How does a helix grip a sheet whose surface changes from polar to greasy? That is the problem posed by this outer membrane beta-barrel protein from Vibrio gigantis. Its site mixes serines and amide side chains, which offer hydrogen bonds, with aromatic rings and flanking lysines. The binder is a 64-residue miniprotein of two helices joined by a loop. Every structure and every shift in binding described here is computed, and none has been checked by measurement.

Target sequence: MLLPSRLLLLSPLATLCFNANAAKPAHDVYSELGGSSISNGNTTTQAIHSKFGFYYYVTPFIALDVNWNQANSYTDGPKTKDFGSKYQGLGAAVKVQQPIMKNFSLYAKGGASYITFTESQWDNNIGSHVDTKESGLYPNASIGADMRTPWKNFSVNVNYNYQMLQDDYNASTFSIGFNYHFK

Starting binder sequence: DKKEELLDQLTEHYEFGVMMLIAAYNDADDDDEEEKKFIIKMKKFLKEQYKIIFEEILEEEEEQ

Co-folded model of the target and the binder:
């Protein structure tokens, strides 16, 4: 290369790729808390769901989402039946948002989580449940609404999430979330 | 124990919420007093709400 510019021939796209956060401070941190129903069609268990993560906006309408999510049942579950009692995982998703009004947006997310799922299996020999754990990659989807607060860098959201799990289990979750938008 | 797992989950969520508010405080402009005041009030509010929830869970455990 006779041009001494180092990386300038590749520069516009490469610069955006390497310095996106510095050129556009378009990232959020968020947390969500909600209720989840973990079901396989035979049993349904109620759980507390929590999630926290990070959005990286590649455009004003599309973000990458990386999160830690978990759900824990708050009941002992039905005797003599197996039930889904817990899951936790590292998730990744794509978020697509659409402004509806100045401070109000709708969004959808699609992705997958690497889930460690706990099934509590009834053991007749001991008269109690015994936990079994399985890990795997499972898809999810969400829809929600985001509302800006009077404090310009904060927003709140409500969302519904459907998470596929092991052994034909699934979880339906309704959550309320809180976001901070970094400058 | 189910209650212990729930307490751990909620503690983790509370701690992350506090961390978000600290990060927001550090990200706020030095002269934006309204945003900094809001962050301090929200941190106090969060502590008070989680204190109530934790006390209610511990009360149920003692009754059982």

Each mutant is made from the incumbent, the best design so far, and compared with it. Replacements are always in the binder.

## Mutant 1

Is K2->Q/L6->V/G17->N/I53->S predicted to bind better or worse than the starting design? In the binder's first helix, K2 hydrogen-bonds to target S73 and L6 rests against target I48, N72 and Y74. Binder G17 and I53 have no lasting target contact.

Neither: predicted binding is about the same, and the starting design stays. Q2 keeps its hydrogen bond and N17 adds one to target S31, but the shorter V6 only grazes its neighbours. A gain and a loss may be cancelling.

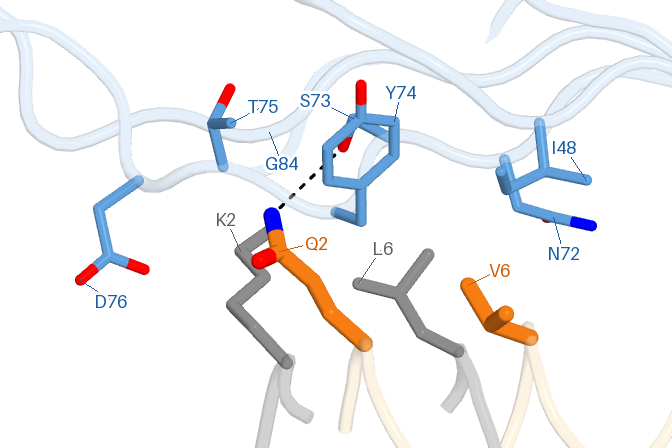
K2->Q and L6->V, with old side chains gray, new ones orange, and target residues including I48, S73 and Y74 blue. Throughout, dashed lines are the polar contacts of just the one model drawn; a bond that most other predictions lack is treated as absent in the text.

## Mutant 2

Does L6->M/E12->Q/A24->E/A28->E sacrifice modelled binding strength? L6 lies on the patch around target I48, E12 meets target F52 and Q70, and A24 nestles against target F154 and Y180. Binder loop residue A28 hardly reaches the target.

Yes, a great deal of predicted strength goes, and no reliable bound arrangement emerges. Forcing a charge against aromatic rings at position 24 is a plausible cause, though it is not tested alone.

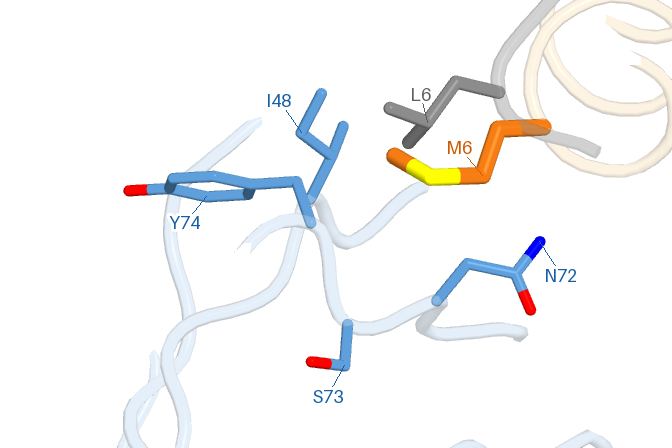
L6->M beside target I48, N72, S73 and Y74.

## Mutant 3

Judge G17->N alone, at a first-helix glycine with no steady partner: does computed binding drop?

No, predicted binding climbs, and this mutant becomes the incumbent. N17 hydrogen-bonds to target S31. Binder M20 and E35 gain packing against target Y180 and F154 respectively, while binder H13 loses its contact with target S50 and its bond to the target E32 backbone. Asparagine probably helps by reaching a hydroxyl that glycine cannot, a benefit its companions in mutant 1 apparently offset.

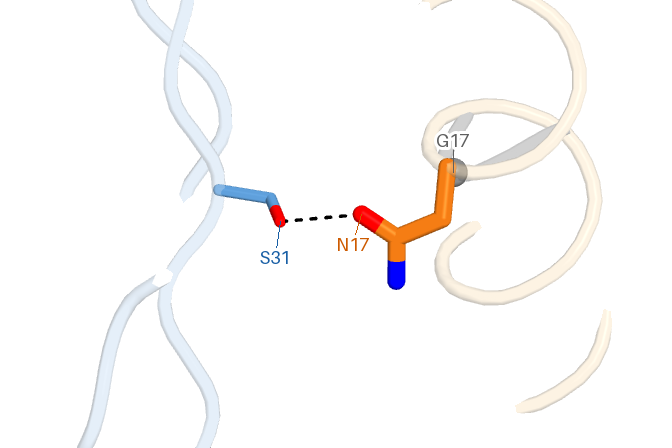
G17->N beside target S31.

## Mutant 4

Does L6->I, which reshapes the side chain lying on target I48, N72 and Y74, lose modelled affinity?

No, predicted affinity is preserved, but without a gain the incumbent keeps leucine. I6 still covers target I48 and Y74, though not N72, suggesting that either isomer supplies enough hydrophobic surface.

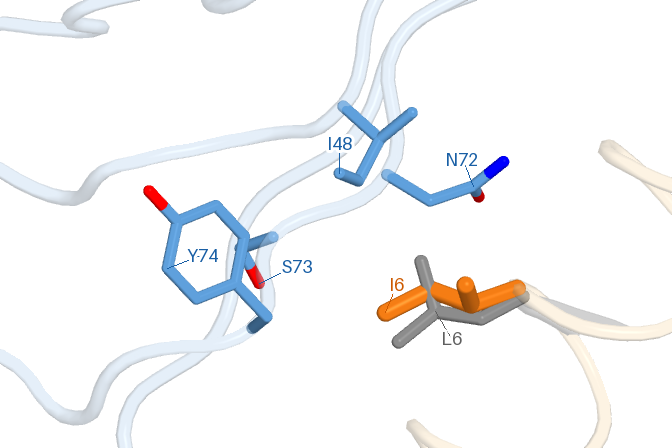
L6->I near target I48, N72 and Y74, with the old binder overlaid on the new pose.

## Mutant 5

Would E15->P, at a first-helix position with no stable target contact, be expected to bind better or worse than the incumbent?

Far worse, by prediction. P15 also stays clear of the target, but binder E12 loses its hydrogen bond to target Q70 and binder H13 rearranges its contacts. Proline lacks the backbone hydrogen that a helix needs, so it probably distorts the segment carrying these residues.

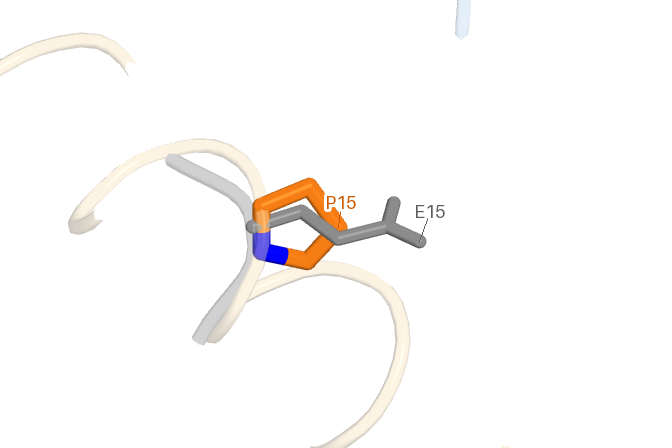
E15->P, with the old binder overlaid on the new pose and no target residue close enough to draw.

## Mutant 6

Does E5->D/A23->P/E34->F/E35->I sacrifice predicted binding strength? E5 forms a salt bridge with target K86, and A23 touches target F182. In the second helix, E34 skims target W151, while E35 hydrogen-bonds to target N153 and leans on target F154.

Yes, computed strength falls steeply. The binder shifts: D5 keeps the salt bridge, P23 meets target Y180, and F34 and I35 settle against target W151, but binder D27 and I39 lose their aromatic packing. The helical proline and the lost bond to target N153 are both suspects.

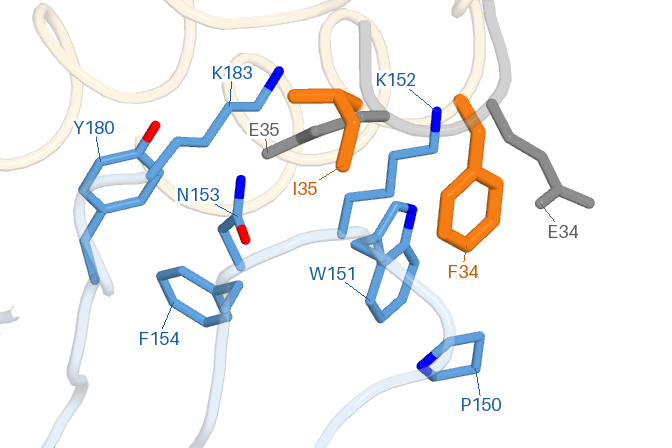
E35->I and E34->F near target W151, N153 and F154.

## Mutant 7

Consider Q9->E, at a glutamine that lies against target Q70 and hydrogen-bonds to target S50, N72 and the I48 backbone: does predicted binding drop?

No, it holds steady in the model, and the incumbent stays. E9 gives up the bond to the target I48 backbone, but keeps those to target S50 and N72 and adds the S50 backbone. Its similar length and polarity probably let it fit the same niche.

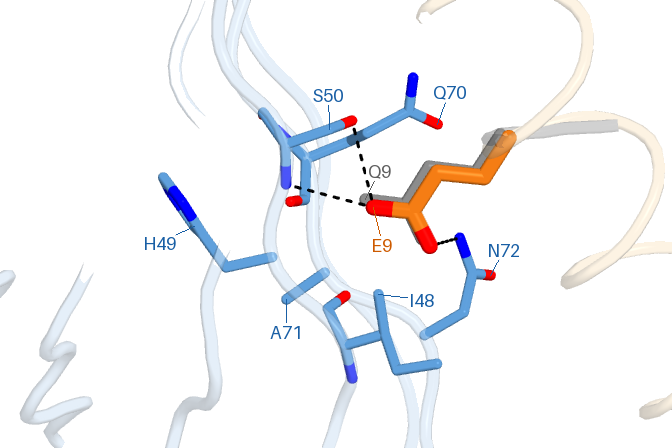
Q9->E among target I48, S50, Q70 and N72, with the old binder overlaid on the new pose.

## Mutant 8

Does Q9->P/H13->F/A23->P/D29->Y lose computed affinity? Q9 bonds to target S50 and N72, H13 lies across target S31, E32 and L33, A23 touches target F182, and D29 pairs with target K183.

Yes, the predicted loss is large, and the binder cannot be placed with confidence. Two prolines in the main contact helix likely disrupt it, although the lost polar side chains may matter too.

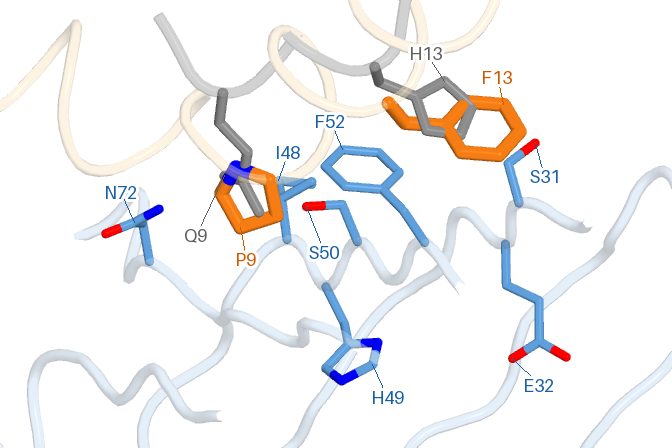
Q9->P and H13->F near target S31, I48 and S50, with the mutant overlaid on the earlier design's pose.

## Mutant 9

Is D32->E, which lengthens a loop residue paired with target K152, predicted to bind better or worse?

Neither: the prediction is about the same, so aspartate stays. Binder E32 forms salt bridges with both target K152 and K183. The added pairing brings no clear benefit, perhaps because water competes for charges on a loop.

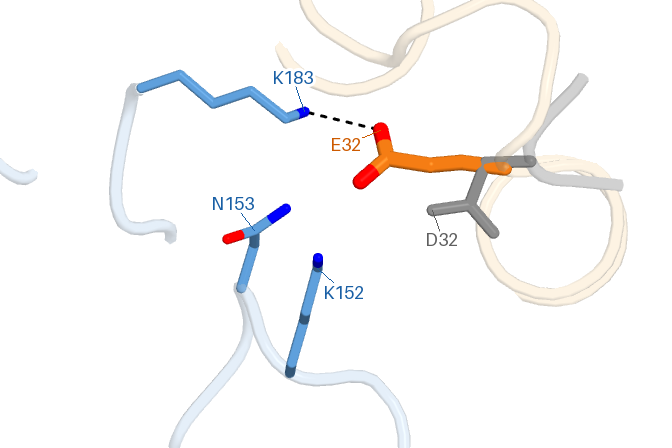
D32->E near target K152, N153 and K183, with the old binder overlaid on the new pose.

## Mutant 10

Does E5->D/Q9->R/D29->G/E34->G cost modelled binding strength? E5 and D29 pair with target K86 and K183 respectively, Q9 bonds to target S50 and N72, and E34 brushes target W151.

Yes, the predicted cost is heavy, with no dependable model of the complex. Arginine may be too long for the niche at position 9, and the glycines remove negative charge and may loosen the backbone. These effects cannot be separated here.

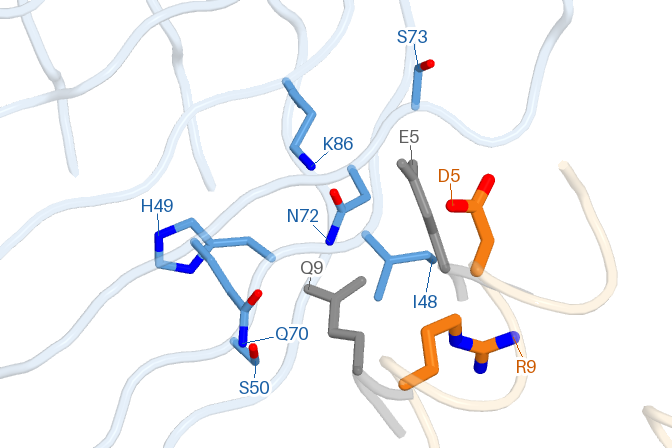
Q9->R and E5->D near target S50, N72 and K86, with the mutant overlaid on the earlier design's pose.

## Mutant 11

Take I39->F, where the second helix presses on target F154: does computed binding drop?

Yes, predicted binding drops sharply. F39 still touches target F154, but binder E35 loses both its contact with that ring and its hydrogen bond to target N153. The bulkier side chain may be pushing its neighbour off the surface.

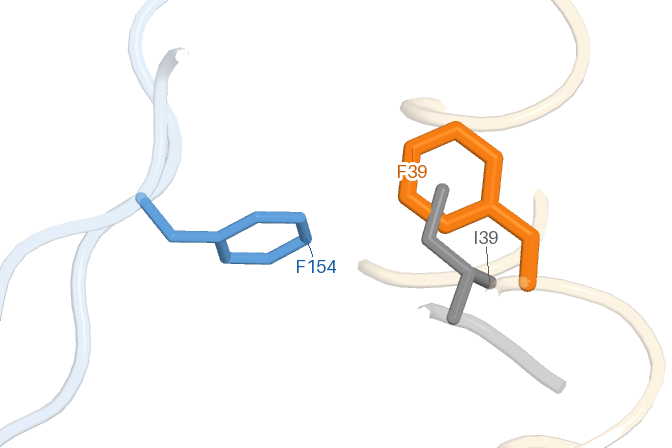
I39->F beside target F154.

## Mutant 12

Is E35->R expected to lose affinity by reversing the charge of a residue that bonds to target N153 and rests on target F154?

Yes, predicted affinity is lost. R35 hydrogen-bonds to target N153 and Y180, yet it brings positive charge near target K152 and K183. That neighbourhood probably suits an acid better.

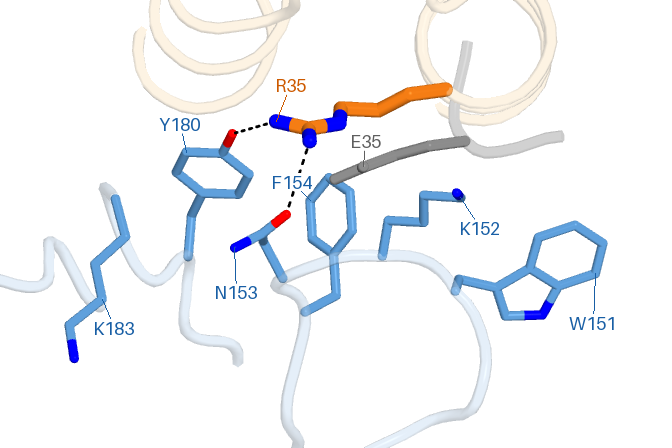
E35->R among target K152, N153, Y180 and K183.

## Mutant 13

Would K2->Q/E5->D/E15->L/F54->K be expected to bind better or worse than the incumbent? K2 bonds to target S73 and touches target T75, and E5 pairs with target K86. Binder E15 and F54 make no persistent target contact.

Better, by prediction, and all four replacements join N17 in the new incumbent. Q2 keeps its bond, adds others to the backbone of target S73 and T75, and lies against target Y74. D5 retains the salt bridge and now touches target N72, while L15 and K54 stay off the target. A closer fit at the start of the helix may explain the gain, but no replacement is isolated.

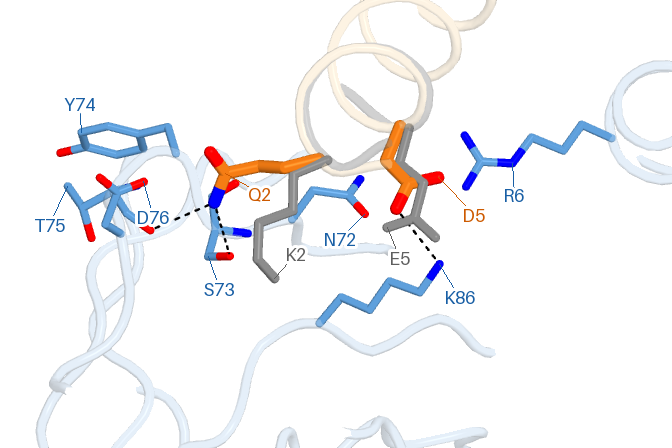
K2->Q and E5->D near target N72, S73, T75 and K86, with the old binder overlaid on the new pose.

## Mutant 14

Does Q9->N/M20->E/A23->V/E35->P sacrifice predicted binding strength? Q9 bonds to target S50 and N72, and M20 covers target V29, Y30, F178 and Y180. A23 meets target F182, and E35 holds target N153 and F154.

Yes, modelled strength falls a long way, and no trustworthy pose is found. A charge on the hydrophobic patch, a shortened amide and a proline in the second helix could each contribute.

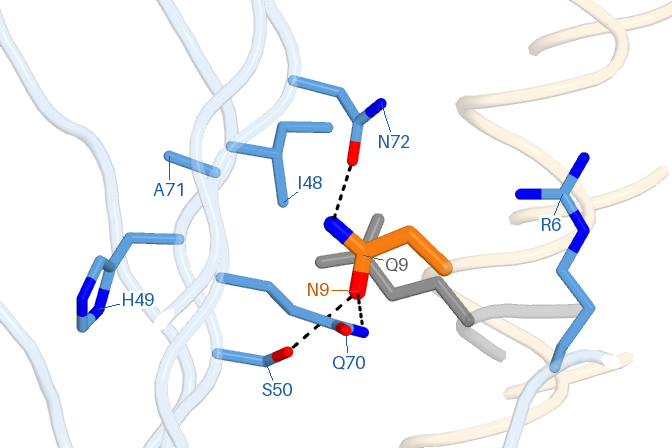
Q9->N among target I48, S50, Q70 and N72.

## Mutant 15

Judge F16->H/N17->R/D27->E/I39->T: does modelled binding drop? F16 sits on target S31 and F52, and N17 bonds to that serine. D27 engages target Y180 and F182, and I39 touches target F154.

Yes, it is predicted to drop severely, leaving the binder's placement uncertain. H16 and T39 offer less hydrophobic surface to the target's rings, and R17 may crowd the serine, though the blame cannot be divided.

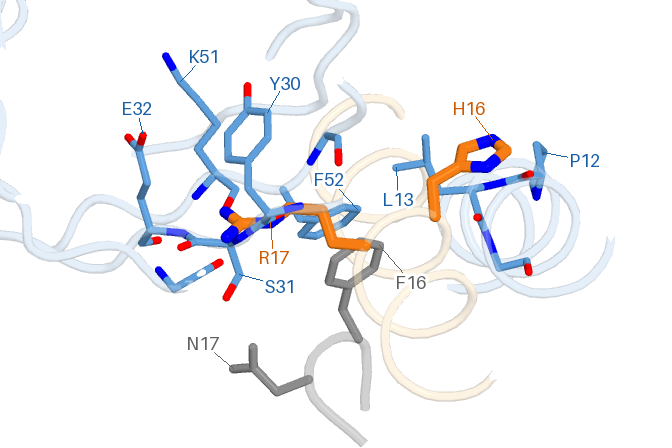
F16->H and N17->R near target S31, F52 and F178, with the mutant overlaid on the earlier design's pose.

## Mutant 16

Does D8->N/L15->Y/N17->K/D32->E lose computed affinity? D8 and L15 have no regular target partner, N17 bonds to target S31, and D32 pairs with target K152.

Yes, much predicted affinity is lost, and no convincing complex forms in the model. Since D32->E is neutral alone in mutant 9, suspicion falls on the long, charged lysine at position 17, without clearing the other replacements.

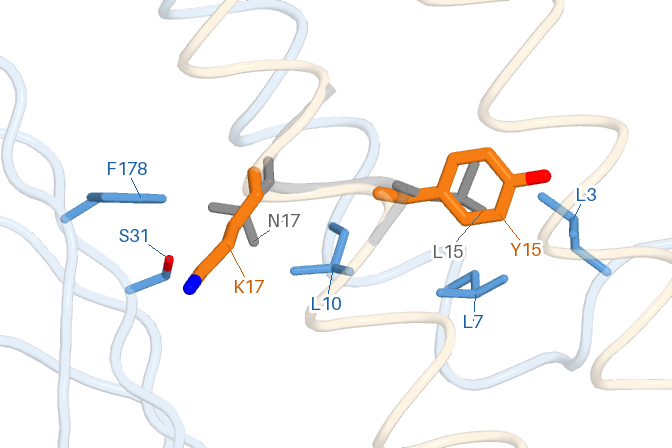
N17->K and L15->Y with target L3, L7, L10, S31 and F178.

## Which design comes out on top?

Mutant 13 does, carrying K2->Q/E5->D/E15->L/G17->N/F54->K relative to the start. It is predicted to bind better than the starting design, with a confidently modelled interface.

Final binder sequence: DQKEDLLDQLTEHYLFNVMMLIAAYNDADDDDEEEKKFIIKMKKFLKEQYKIIKEEILEEEEEQ

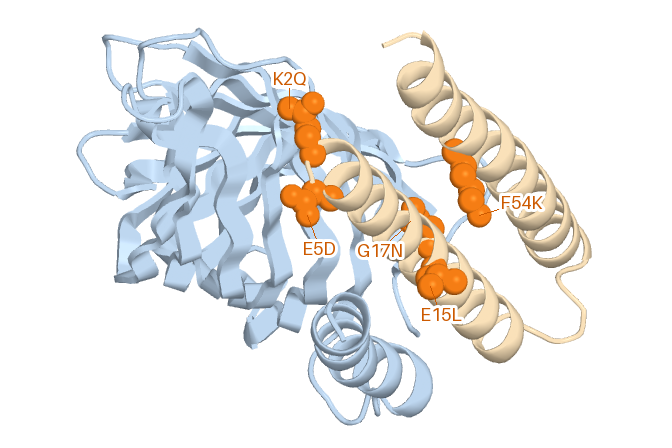
The whole final complex, with the target pale blue, the binder pale orange and side chains that differ from the start as orange spheres.

## What does this target want from a binder?

The predictions favor an unbroken first helix that matches the sheet's changing chemistry. At the polar end, they favor glutamine or glutamate at binder position 9 for target S50 and N72, and leucine or isoleucine at 6 for target I48 and Y74. Binder Q2 and D5 suit target S73 and K86, though their support comes from a combined change. The clearest single gain is asparagine at 17, facing target S31.

Farther along, the favored designs keep hydrophobic binder residues F16, M20, L21, A24, F38 and I39 against the target's aromatic rings, and acids at binder positions 29, 32 and 35 near target K152, N153 and K183.

The predictions disfavor helical prolines, even away from the interface, as well as phenylalanine at 39 and arginine at 35. Less certainly, since the evidence comes from combined replacements, they argue against acids at 20 or 24 and long positive side chains at 9 or 17.